Client: Which surface does this nanobody cover on its target, bacterial 6,7-dimethyl-8-ribityllumazine synthase?

Target sequence: MILIVAAQFDKSGNDVIEGLIASAIIVLESHKMSYKLVRVPGAVEIPIAVQRCVYADPKIDAVIALGCVIKGESDHYELVTQSVTQGLTALALKLDLPVVQGVLACHNAGQATDRISLGDEFAQTALALLETLPPRTR

Starting nanobody: QVQLVETGGGLVQPGGSLKLSCAASGSGVKYFPMGWYRQAPGKQRELVATMFPGGVIKSEDSVKGRFTISRDNAKNTVYLQMNSLKPEDTAVYYCNALDLRDEPRFYWGQGTQVTVSS

The predicted pose of the binder on its target:
Amino acid sequence: MILIVAAQFDKSGNDVIEGLIASAIIVLESHKMSYKLVRVPGAVEIPIAVQRCVYADPKIDAVIALGCVIKGESDHYELVTQSVTQGLTALALKLDLPVVQGVLACHNAGQATDRISLGDEFAQTALALLETLPPRTR
Amino acid sequence: QVQLVETGGGLVQPGGSLKLSCAASGSGVKYFPMGWYRQAPGKQRELVATMFPGGVIKSEDSVKGRFTISRDNAKNTVYLQMNSLKPEDTAVYYCNALDLRDEPRFYWGQGTQVTVSS
């Protein structure tokens, strides 16, 4: 089973996040892969949600993290993107579990909108890792 | 409650064209990603094309250049223009909509038969 953890809000609007979720789910469904969707308020909450969900459900074999952070809307852009990236990398190694980092870091809303369907590539990456890597032996 | 009704299927010769329509009704459906799937006899249902919010389109390679998805938001209707039809395009074509407002939920139409034969 693949866990999808998605940030619920960004300043680019819900369409970008919904597009990422939709394009990922369409790929997973076409490969008959079971999934679970968990929404969190923002990108910085993704790492703790991943940890709690993976500890609670031993059937989770991989994670797709989805979000969108737009530069220039606050002074916290670099802090948020670095915090999320470092947190997810540390969790992937700590949990011995693939974590696909699909949190978009965009300079403006137009870049985010252009990438609204990238969830398919993130889902394909998760599927490829599950096929290529040895089974997790927790 | 979302309802989807496909029309426009039928019998057509190889090289011919058809245009499928999917009339959608229900709260919020005009904002959902909508798409077309097909299922040939003895095969699994496969994606043909999807239209995402904002007008972004994803199509399967086997139909690129031949099939075009479009949407009329005023009518809540999604179309699939199928050109240069081949016998391997013979299938039941399903419209779907993906509701992401809560738990992900796919809504499916009843399907419309497309048969491509001499």

Consultant: It covers a helix running from target D15 to E29, the strand carrying Y35, L37 and R39, and a helical stretch around I116 and D120. Numbering is sequential along each chain, without an antibody scheme. All structures and binding outcomes here are predictions from modeled interfaces, not measurements. Each variant is compared with the reference, the best design so far.

Client: How does a variant with V to A at position 56 and F to Q at position 106 compare with the start?

Consultant: It is predicted to bind far more weakly. In the reference, binder V56 in CDR2 rests on target I116, and F106 in CDR3 on target I25, I26 and E29. The variant has no reliable pose. Both substitutions remove hydrophobic surface, a plausible cause, but their effects cannot be separated.

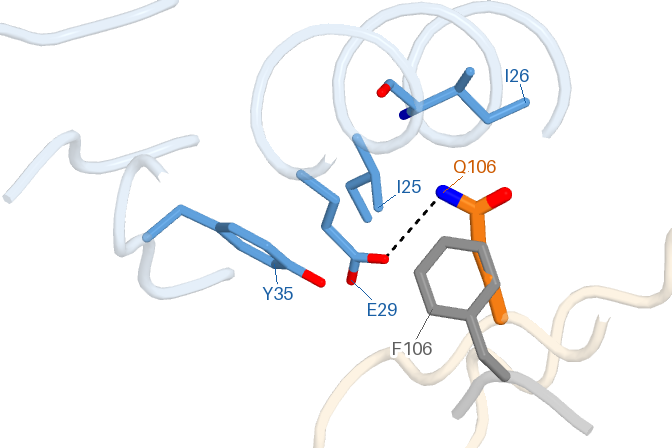
F to Q at binder position 106 near target I25, I26 and E29, with the old side chain gray, the new one orange and target residues blue. Dashes in these pictures mark polar contacts in a single prediction; the text counts only contacts that most of the models share.

Client: Would V to W at position 56, with P to S at position 104, disrupt binding?

Consultant: Yes, severely, according to the prediction. Binder P104 in CDR3 lies against target I25, Y35 and L37, and the variant finds no convincing placement. Tryptophan may crowd target I116, or serine may give up proline's nonpolar contact and rigidity.

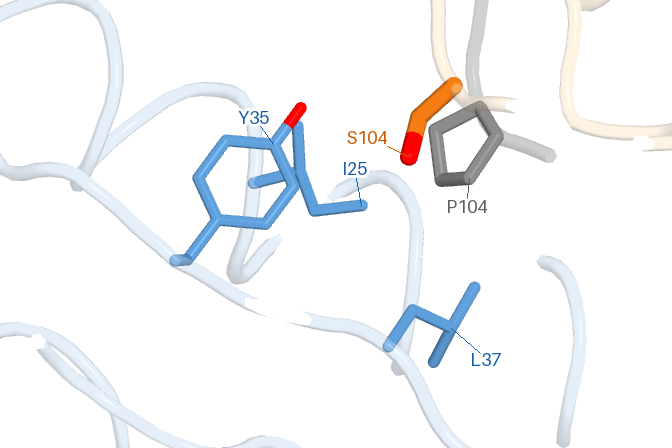
P to S at binder position 104, near target I25, Y35 and L37.

Client: Should I expect F to Y at position 52, with L to V at position 100, to change binding?

Consultant: Yes, for the better in the model, so this becomes the reference. In CDR2, binder F52 touches target A22, S23 and I26, whereas Y52 touches S23, I116 and S117, a more polar setting that may suit its hydroxyl. In CDR3, V100 keeps leucine's contacts with target E18, I21 and A22 and its backbone hydrogen bond to R39. Binder P53 gains target I116, while P104 loses target Y35. Neither substitution can take the credit yet.

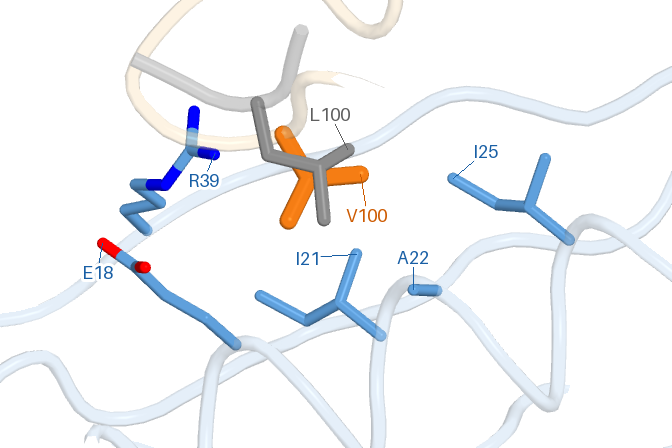
L to V at binder position 100, near target E18, I21, A22 and R39.

Client: Is P to A at position 104 predicted to be an improvement?

Consultant: No, a step backward. Binder P104 touches target I25 and L37, but alanine reaches only I25. The proline ring probably bridges helix and strand, and may also steady the loop.

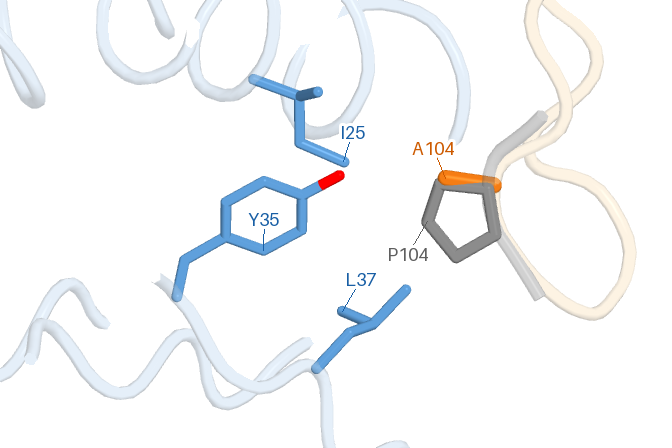
P to A at binder position 104, near target I25, Y35 and L37.

Client: Describe how the variant with Y to N at position 52 and P to N at position 104 binds.

Consultant: Far more weakly than the reference, the prediction says. Binder Y52 lies on target S23, I116 and S117, and P104 on I25 and L37; with two asparagines, no trustworthy pose emerges. Small polar amides probably replace these rings poorly, though either could be responsible.

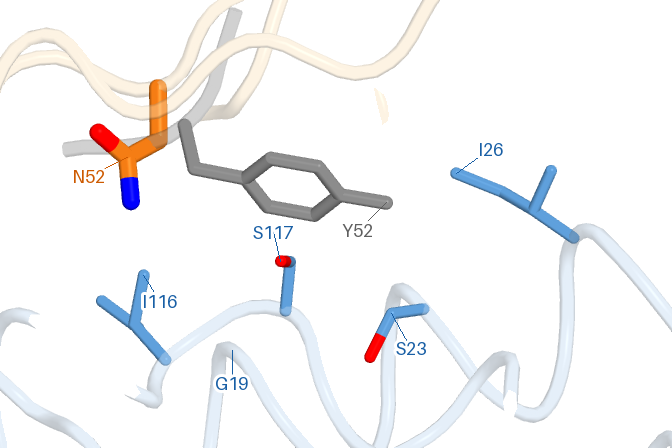
Y to N at binder position 52, laid onto the earlier design's pose, near target S23, I116 and S117.

Client: Would P to T at position 33 disrupt binding?

Consultant: No, it is predicted to enhance binding, and it is carried forward. Binder P33 in CDR1 only grazes target A22, while threonine settles against it. Its branched side chain seems to fit the small alanine better, outweighing the loss of binder P53's contact with target I116.

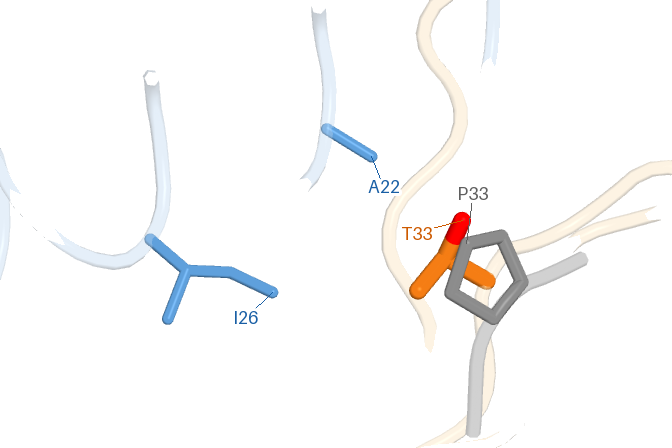
P to T at binder position 33, near target A22 and I26.

Client: Does P to V at position 53 leave binding intact, or change it?

Consultant: It leaves predicted binding about the same, so proline stays. Binder P53 in CDR2 rests on target D15, whereas valine just brushes D15, E18 and I116. The proline's contact apparently contributes little.

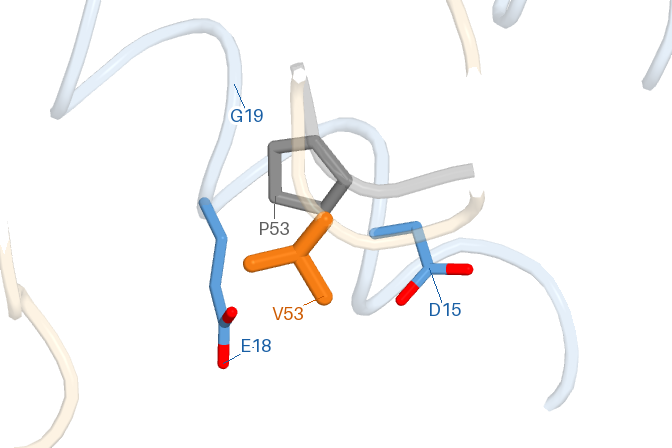
P to V at binder position 53, near target D15, E18 and G19.

Client: Does Y to L at position 52 improve on the reference?

Consultant: No, the model ranks it lower. Leucine keeps target S23 and S117 but trades I116 for A22. Binder P53 picks up target E18 and G19, and binder L98 picks up I25, without making up the difference. Tyrosine's longer reach to target I116 may be what matters.

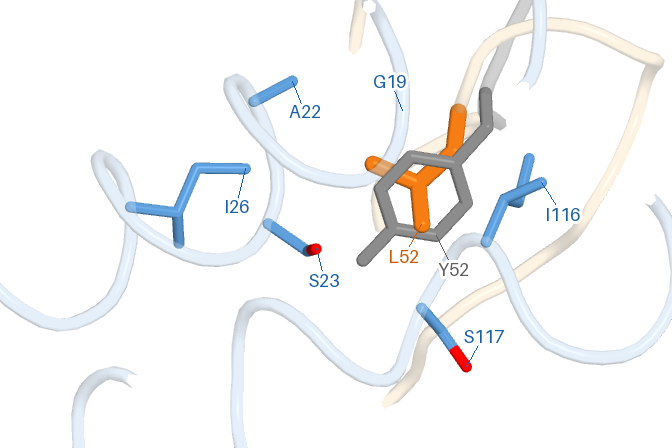
Y to L at binder position 52, near target A22, S23, I116 and S117.

Client: How does the variant with V to L at position 100 bind?

Consultant: Much as the reference does, by prediction, so valine stays. Leucine retains target I21, A22 and the backbone bond to R39, but loses E18. Binder Y52 also loses target S23, and L98 loses I26. Since restoring leucine matters so little, tyrosine at 52 probably drove the earlier paired gain.

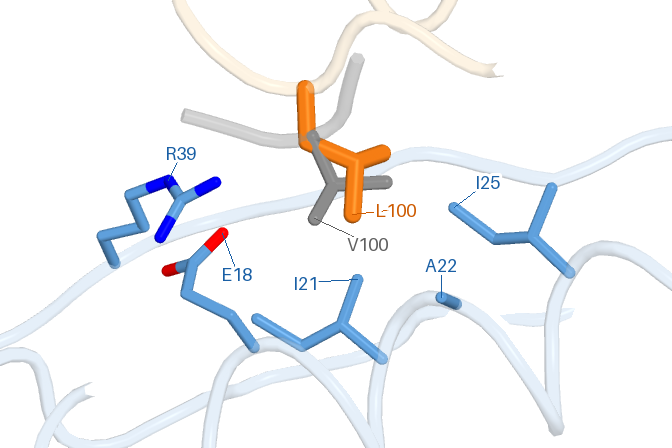
V to L at binder position 100, near target E18, I21, A22 and R39.

Client: Would T to D at position 33, with R to S at position 101, disrupt binding?

Consultant: Yes, the predicted loss is large, with no dependable pose. In the reference, binder T33 sits on target A22, and R101 in CDR3 skims E18 and R39. Burying a charge against alanine could be costly, as could removing a positive charge near target E18; the pair does not distinguish them.

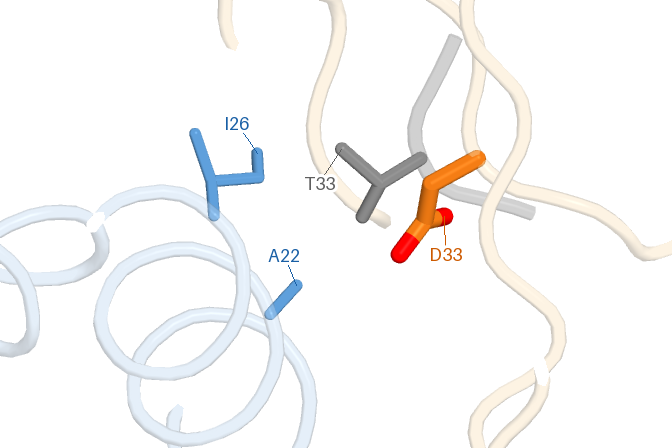
T to D at binder position 33, near target A22 and I26.

Client: Should I expect L to T at position 98 to change binding?

Consultant: Yes, the computed change is much for the worse. Binder L98 in CDR3 contacts target A22 and I26; threonine contacts A22 and I25. It still meets the helix, but a shorter side chain with a hydroxyl probably covers this hydrophobic patch poorly.

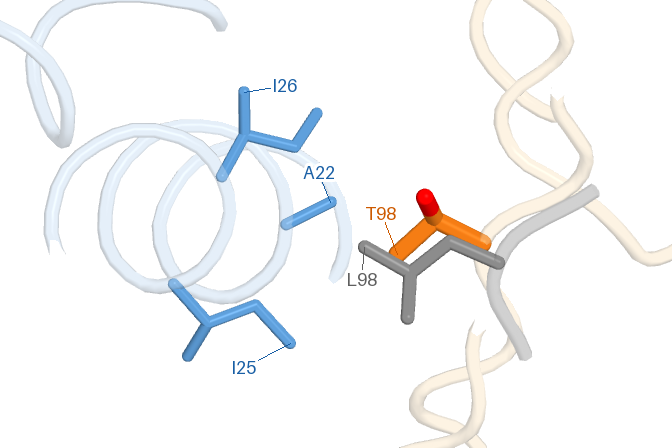
L to T at binder position 98, near target A22, I25 and I26.

Client: Is V to L at position 100, with F to Y at position 106, an improvement?

Consultant: No, it is a predicted setback. Binder L100 again loses target E18 while keeping I21, A22 and the bond to R39. Y106 touches target I25 and E29, as phenylalanine does, and binder L98 shifts from target I26 to I25. Leucine alone is neutral, so tyrosine or the combination may be responsible.

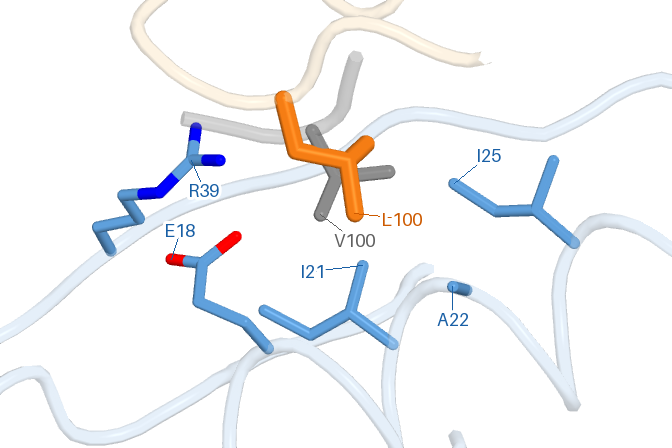
V to L at binder position 100, near target E18, I21, A22 and R39.

Client: Describe how the variant with R to E at position 105 binds.

Consultant: It is expected to bind about as well as the reference, which stays. Neither side chain at this CDR3 position makes lasting contact with the target, which probably explains why reversing the charge is tolerated.

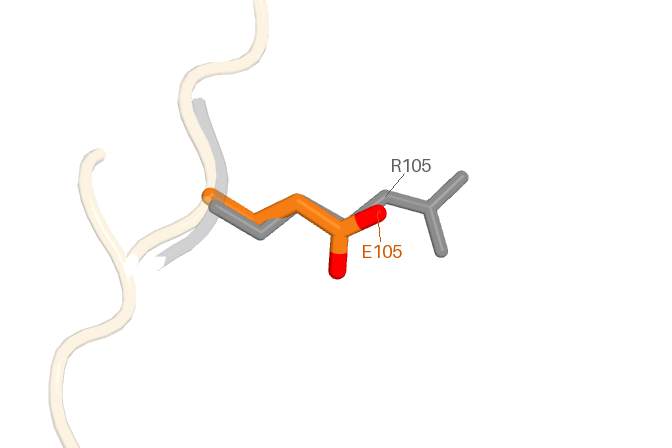
R to E at binder position 105, with no target residue close enough to draw.

Client: Would R to K at position 101, with P to R at position 104, disrupt binding?

Consultant: Yes, modeled binding is far worse, and no credible pose remains. In the reference, binder R101 only brushes target E18 and R39, while P104 rests on I25 and L37. Lysine preserves the charge, so I suspect the long, charged arginine on that nonpolar patch, although it is not tested alone.

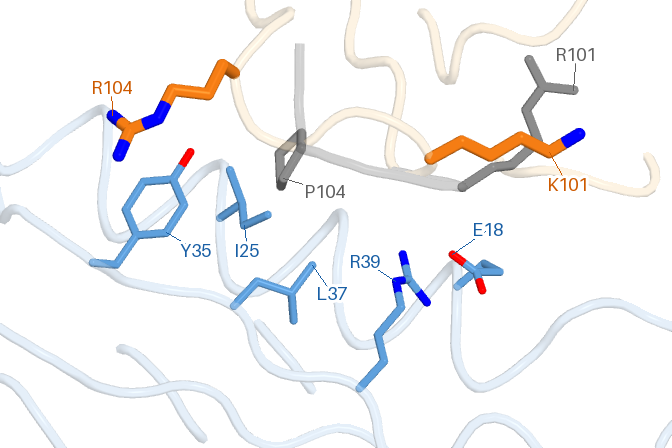
P to R at binder position 104 and R to K at 101, near target E18, I25, L37 and R39.

Client: Would F to Y at position 106 alone leave binding intact, or change it?

Consultant: It leaves it essentially intact in the prediction, and phenylalanine stays. Both rings lie on target I25 and E29. The setback with leucine at 100 therefore seems to come from the combination, for reasons the contacts do not settle.

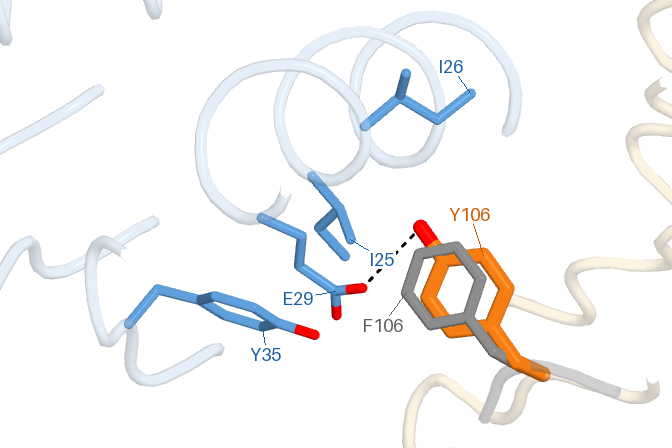
F to Y at binder position 106, near target I25, I26 and E29.

Client: Which design is best overall?

Consultant: The one with P to T at position 33, F to Y at position 52 and L to V at position 100. It is predicted to bind far better than the start, with a confidently modeled interface.

Final nanobody: QVQLVETGGGLVQPGGSLKLSCAASGSGVKYFTMGWYRQAPGKQRELVATMYPGGVIKSEDSVKGRFTISRDNAKNTVYLQMNSLKPEDTAVYYCNALDVRDEPRFYWGQGTQVTVSS

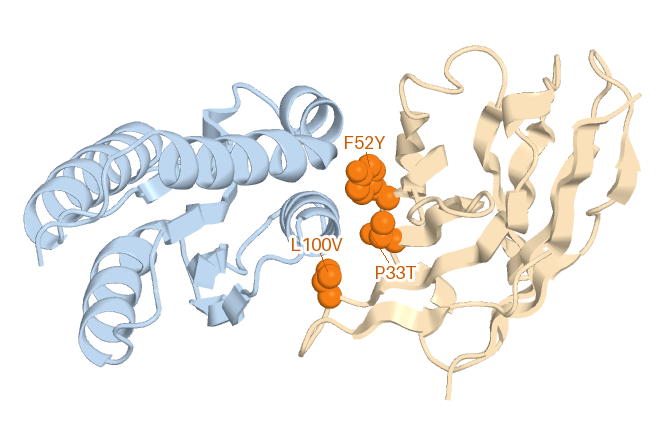
The final complex, with the target pale blue, the binder pale orange and side chains that differ from the start as orange spheres.

Client: What does this target want from a binder?

Consultant: The predictions favor close, largely nonpolar coverage of the helix around target A22. On the binder, that means threonine at 33, leucine at 98, valine or leucine at 100, and phenylalanine or tyrosine at 106. They favor tyrosine at 52, reaching target I116 and S117, and proline at 104, spanning target I25 and L37.

The best model also keeps binder V56 on target I116, a salt bridge from binder K58 to target D120, and backbone hydrogen bonds from binder V100 and D102 to target R39, though none is tested in isolation. Binder positions 53 and 105 tolerate the substitutions tried.

The predictions argue against shrinking 52, 98 or 104, and against pairing leucine at 100 with tyrosine at 106. Replacing interface side chains with charged or strongly polar ones also looks risky, though that evidence comes from paired substitutions.